Biochemist: The target is an XRE family transcriptional regulator from Enterobacterales, possibly a single domain of it: MKNKIEVSSGNVYEDLDLPDSTTMFLKAQLASKITDIIKDNHYTQNQAAEILGIPQSKLSGLMRGQFRGVSELKMMECLLRLGLDVEIVVREQSSEKKSSSLIPRVIFA

The starting minibinder is: MSRNERLRRKLEELLEAVKKLQRYYRGRRGGRNLVELILNDIERIFEEEDRRRGRRGFFRRFFRLLRR

Folding the sequences together gives this model.
Amino acid sequence: MKNKIEVSSGNVYEDLDLPDSTTMFLKAQLASKITDIIKDNHYTQNQAAEILGIPQSKLSGLMRGQFRGVSELKMMECLLRLGLDVEIVVREQSSEKKSSSLIPRVIFA
Amino acid sequence: MSRNERLRRKLEELLEAVKKLQRYYRGRRGGRNLVELILNDIERIFEEEDRRRGRRGFFRRFFRLLRR
Repeated sequence: MKNKIEVSSGNVYEDLDLPDSTTMFLKAQLASKITDIIKDNHYTQNQAAEILGIPQSKLSGLMRGQFRGVSELKMMECLLRLGLDVEIVVREQSSEKKSSSLIPRVIFA
Repeated sequence: MSRNERLRRKLEELLEAVKKLQRYYRGRRGGRNLVELILNDIERIFEEEDRRRGRRGFFRRFFRLLRR
């Protein structure tokens, strides 16, 4: 019962021993939210690209999973432009999470 | 460990990691899109490894089967 249930909610990039795992998992979560908002508001890709201030070709790639070349800061800017507030909360880690795994959590309220 | 055994082990790890990811986000709002974006990115990584290693679409074929 005490197995790490966080392992399945953990970082798949780390599970696969892929480089930059913390960064990539964070970026994936941000990119996913950006694309969700665009779809939920029924923006065309051209409309969304104009709102986000990026070329349509870059947005198209982002929505297909090509987010490695987009910085976390840029993605946070994109979320702000889409009308979301962005809060960064830093909390002390619990003793349960003192494994070597670094799993960034992005919470969307 | 032989090259083939190392490849099979990596494939097993990939399958297990993908199953865990899919299972965790099943039924969650936005989870399908997150999983899709992650799988698209991971597929590109392993396709590049195929090219570097001279393999003819080994992981590309795996990901096509996984997505069905």

Structural biologist: Every structure here is computed, and each verdict on binding rests on a predicted score for the interface, not on a measurement.

Biochemist: The first round is A17Y, in the binder's first helix, where alanine rests against target L16. How does it fare?

Structural biologist: It is inferior to the start by the score, so alanine stays. The tyrosine leaves L16 to touch target V12 and D15, hydrogen bonding to the V12 backbone. Elsewhere, gains include a salt bridge from binder R32 to target D40, but binder N33 loses hydrogen bonds to target S32 and T35. The large ring may shift how the binder sits.

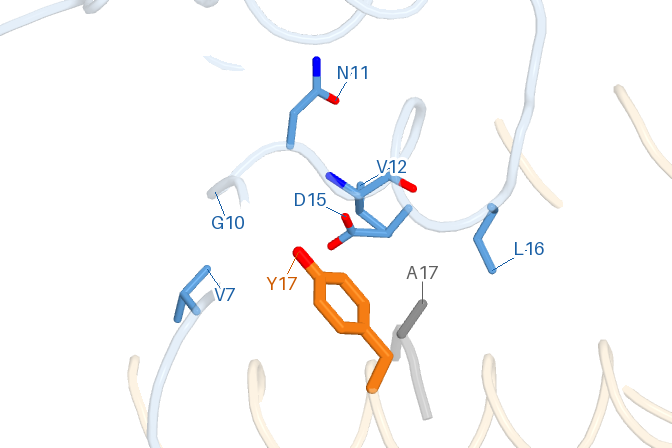
A17Y beside target V12, D15 and L16, with the old side chain gray, the new one orange and target residues blue. Throughout, dashed lines are the polar contacts of just the one model drawn; the discussion ignores those that don't recur across predictions.

Biochemist: Further along that helix, Y24 lies against target S8 and S9. What does Y24E do?

Structural biologist: The score rates it superior, and it becomes the parent, the design that later changes build on. Glutamate hydrogen bonds to both the side chain and backbone of S9, although binder N33 loses its bond to target T35. This serine-rich loop probably suits a flexible polar partner better than an aromatic ring.

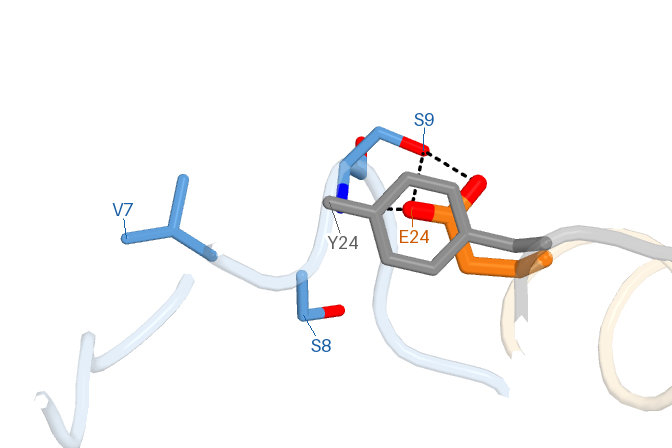
Y24E with target V7, S8 and S9.

Biochemist: Next come Y25K and I38V together. Binder Y25 hydrogen bonds to target S8, while I38, in the second helix, nestles among target V12, Y13, F25 and A28.

Structural biologist: That pair is far inferior by the score and is dropped. Lysine finds no lasting partner, and valine reaches only Y13. Shortening a side chain in a hydrophobic pocket could well be costly, but so could losing the S8 bond, and this round cannot separate the two.

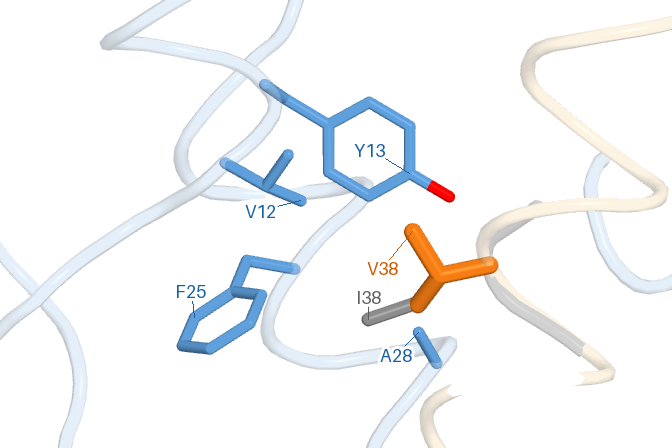
I38V with target V12, Y13, F25 and A28.

Biochemist: Binder I42, a turn further on, touches target V12, Y13 and L16. What about I42L?

Structural biologist: Leucine comes out superior by the score and joins Y24E in the parent. It keeps Y13 and L16 but gives up V12, so the contacts alone don't explain the gain. Perhaps it fits this nonpolar patch more comfortably, or helps because leucine favors a helix more than isoleucine does.

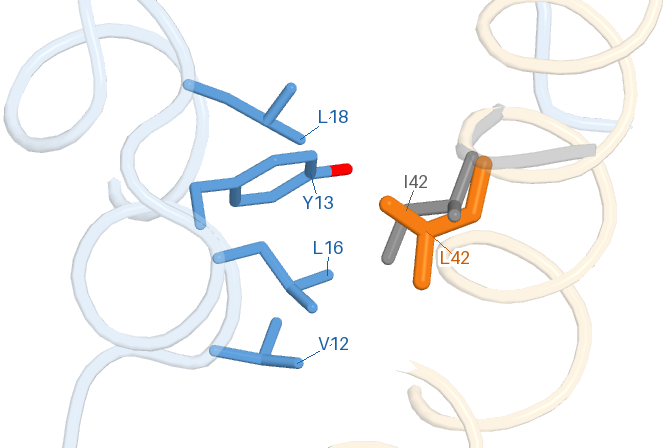
I42L with target V12, Y13, L16 and L18.

Biochemist: Binder D41 hydrogen bonds to target Y13, lies against F67 and forms a salt bridge with R68. What happens with D41K?

Structural biologist: By the score it is far inferior, and aspartate stays. The binder can no longer be placed reliably, so there are no new contacts to describe. Lysine would bring a positive charge up to R68 and could not accept a hydrogen bond from Y13, which likely undoes an anchoring point.

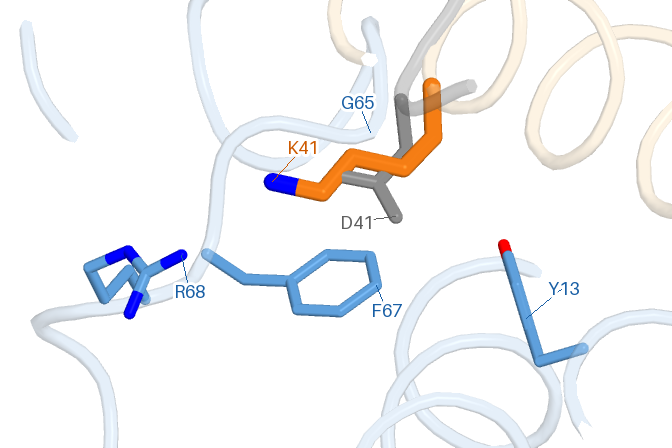
D41K with target Y13, G65, F67 and R68.

Biochemist: And I45V, in the same helix, where isoleucine leans on target L18 and R68?

Structural biologist: The score is about level, so the parent stands. Valine holds on to L18 and lets go of R68, suggesting that this extra reach matters little.

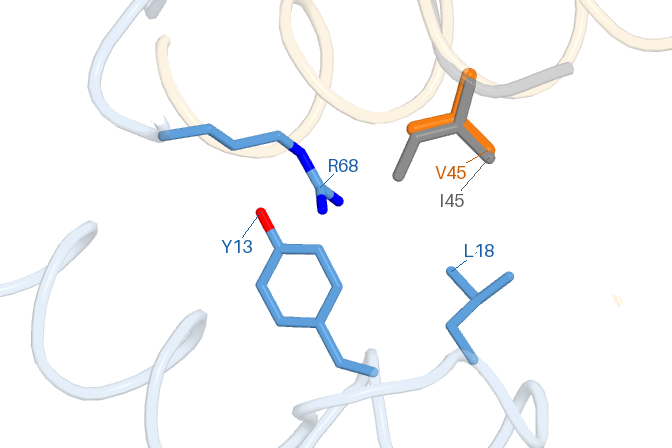
I45V with target Y13, L18 and R68.

Biochemist: Back in the first helix, binder E13 only grazes target L16. How does E13Q compare?

Structural biologist: It is comparable by the score and isn't kept. Glutamine makes a hydrogen bond to the backbone of target D15, but an exposed bond like that may be worth little more than the bonds to water it replaces.

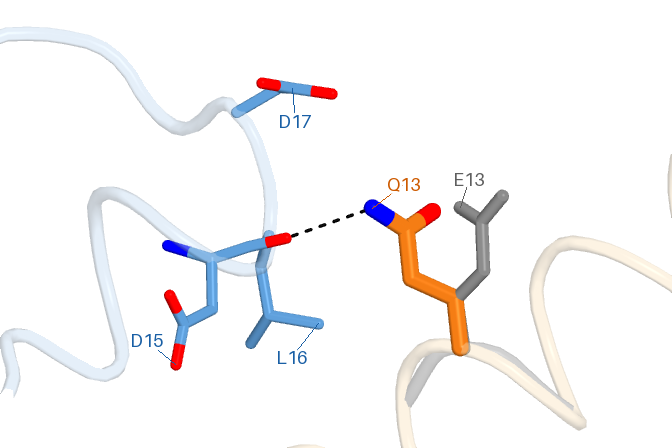
E13Q with target D15, L16 and D17.

Biochemist: Binder L37, in the second helix, sits against target A31, S32, M63, R64 and G65. The change is L37M.

Structural biologist: The score hardly moves, and leucine remains. Methionine keeps most of those neighbors, exchanging R64 for T35, while binder N33 loses its own touch on T35. Either nonpolar side chain seems able to fill this space.

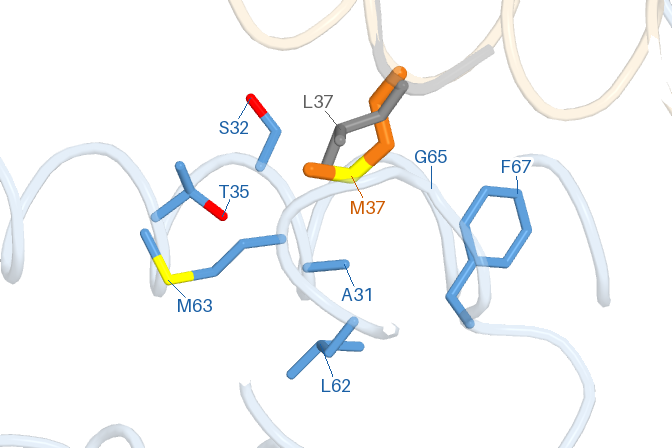
L37M with target A31, S32, T35, M63 and G65.

Biochemist: Then there is L34M. That leucine covers target A28, Q29 and S32, and its backbone hydrogen bonds to S32.

Structural biologist: It ties with the parent by the score and is set aside. Methionine preserves all of that and also reaches target F25. The added contact may be offset by the cost of ordering a more flexible side chain.

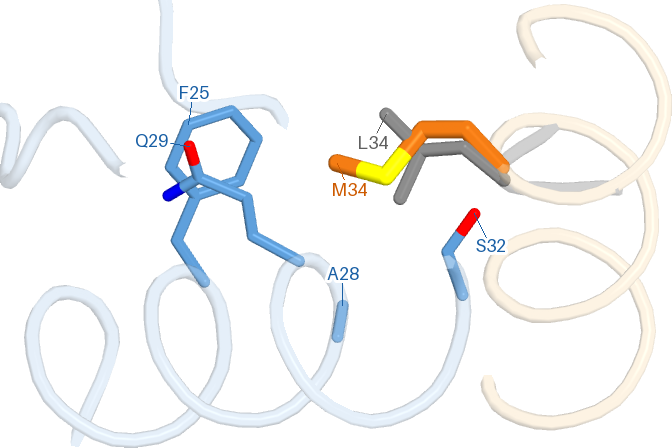
L34M with target F25, A28, Q29 and S32.

Biochemist: Now K10R and N33T arrive together. Binder K10, in the first helix, has no regular partner on the target. N33, early in the second, touches target T35 and hydrogen bonds to D36 and K39.

Structural biologist: Together they are superior by the score, and both enter the parent. Arginine hydrogen bonds to the backbone of target L16. Threonine lies against S32, T35 and D36 and retains a bond to D36, though the K39 bond goes, as does the one from binder L34's backbone to S32. The gain might come from arginine's new hold, threonine's compact fit or both, since neither is tried alone.

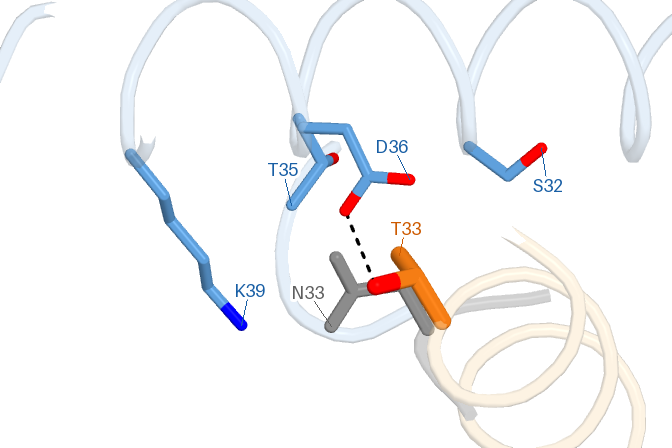
N33T with target S32, T35, D36 and K39.

Biochemist: Binder R44, in the second helix, hydrogen bonds to the backbone of target G65 and rests on Q66. What comes of R44F?

Structural biologist: The score shows no real difference, so arginine is retained. Phenylalanine makes no persistent contact, and binder E24 also loses a hydrogen bond to target S9. Apparently the arginine's contacts with this loop contribute little.

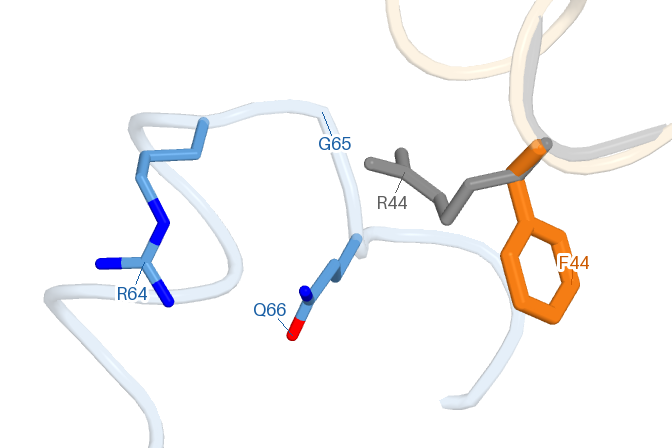
R44F with target R64, G65 and Q66.

Biochemist: One turn earlier, binder N40 touches target R64 and hydrogen bonds to its backbone. How about N40Q?

Structural biologist: The two are on a par by the score, and the parent is unchanged. The longer amide still touches R64 but bonds to the G65 backbone instead, and binder L37 picks up target M63. One backbone partner seems as good as the next.

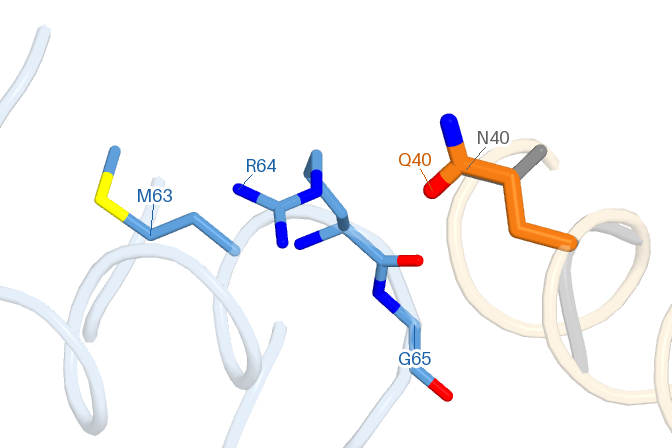
N40Q with target M63, R64 and G65.

Biochemist: In the first helix, binder L14 presses against target L16. What is the result of L14Q?

Structural biologist: It proves far inferior by the score, so leucine stays. Glutamine still touches L16, and binder L21 gains contact with target V12, but binder R10 loses its bond to the L16 backbone. A polar amide is probably a poor cover for a leucine side chain, and it may also weaken packing between the binder's own helices.

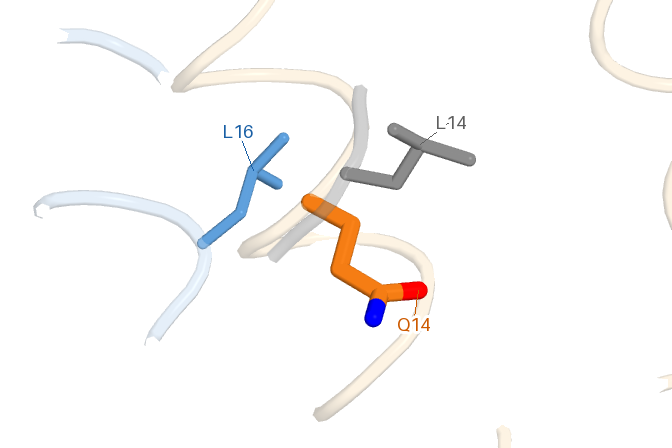
L14Q with target L16.

Biochemist: Binder R28, in the loop between the helices, has no sustained contact with the target. Does R28I matter?

Structural biologist: It leaves the score much as it was and isn't adopted. Isoleucine doesn't settle on the target either, so this position probably lies outside the interface.

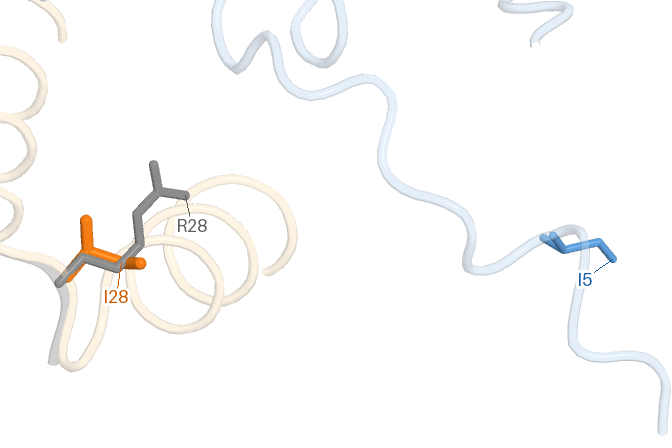
R28I with target I5.

Biochemist: Position 44 comes up again with R44Q, replacing the arginine that meets target G65 and Q66.

Structural biologist: That is about equal by the score, and the parent carries on. Glutamine merely brushes Q66, and binder E24 loses its packing against target S9. With charged, aromatic and neutral polar residues all faring alike, the position looks permissive.

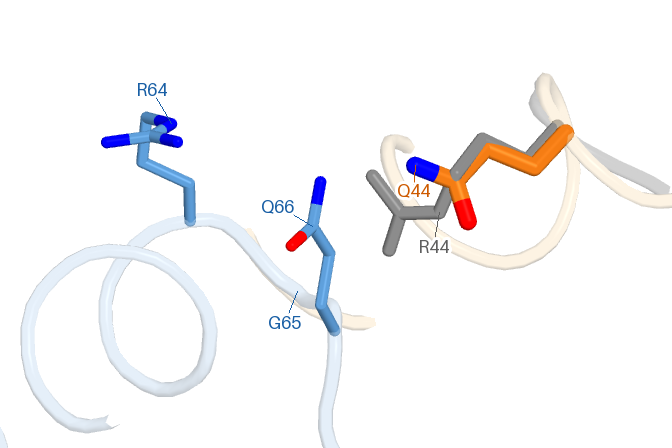
R44Q with target R64, G65 and Q66.

Biochemist: Binder E24 lies against target S9 and hydrogen bonds to it. What does E24Q do?

Structural biologist: The score is essentially unchanged, so glutamate stays. Glutamine bonds to the backbone of target G10 instead. This suggests that glutamate's advantage over tyrosine comes from a flexible group that hydrogen bonds to the loop, with no need for the charge.

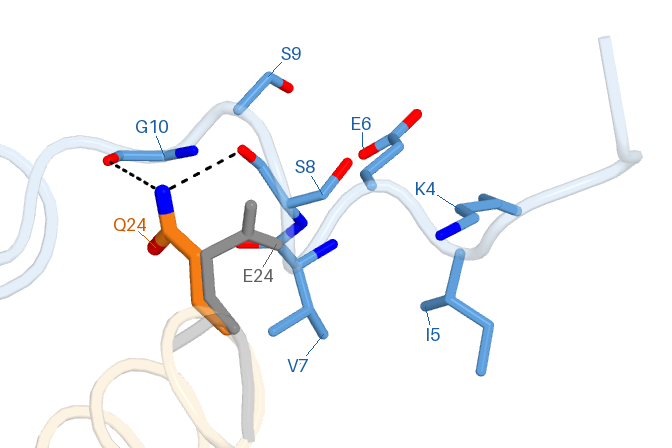
E24Q with the target stretch from K4 to G10.

Biochemist: Which design is best overall?

Structural biologist: The one carrying K10R, Y24E, N33T and I42L. It is far superior to the start by the score, and its interface is predicted with confidence: MSRNERLRRRLEELLEAVKKLQREYRGRRGGRTLVELILNDLERIFEEEDRRRGRRGFFRRFFRLLRR

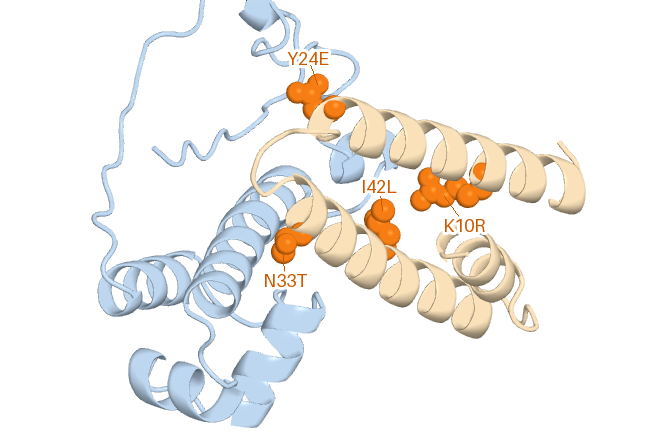
The whole final complex, with the target pale blue, the binder pale orange and side chains that differ from the start as orange spheres.

Biochemist: So what does this target want from a binder?

Structural biologist: The predictions favor a nonpolar core with an acidic anchor. Binder L14, A17, L42 and F46 gather around target L16, I38 fills the pocket of V12, Y13, F25 and A28, and L34 and L37 cover the target helix around S32. Leucine is preferred to isoleucine at 42, while methionine is tolerated at 34 and 37, and valine at 45. The anchor is binder D41, paired with target Y13 and R68.

Around the edge, they favor glutamate or glutamine at binder position 24 for the target loop at S9 and G10, and R10 with T33, supported only as a pair. Binder K20 also forms a salt bridge with target D15, though it is never varied. Binder positions 13, 28, 40 and 44 accept the substitutes tried.

The things to avoid, on these predictions, are a positive charge at binder position 41, a polar residue at 14, a bulky ring at 17, and the combination of lysine at 25 with valine at 38.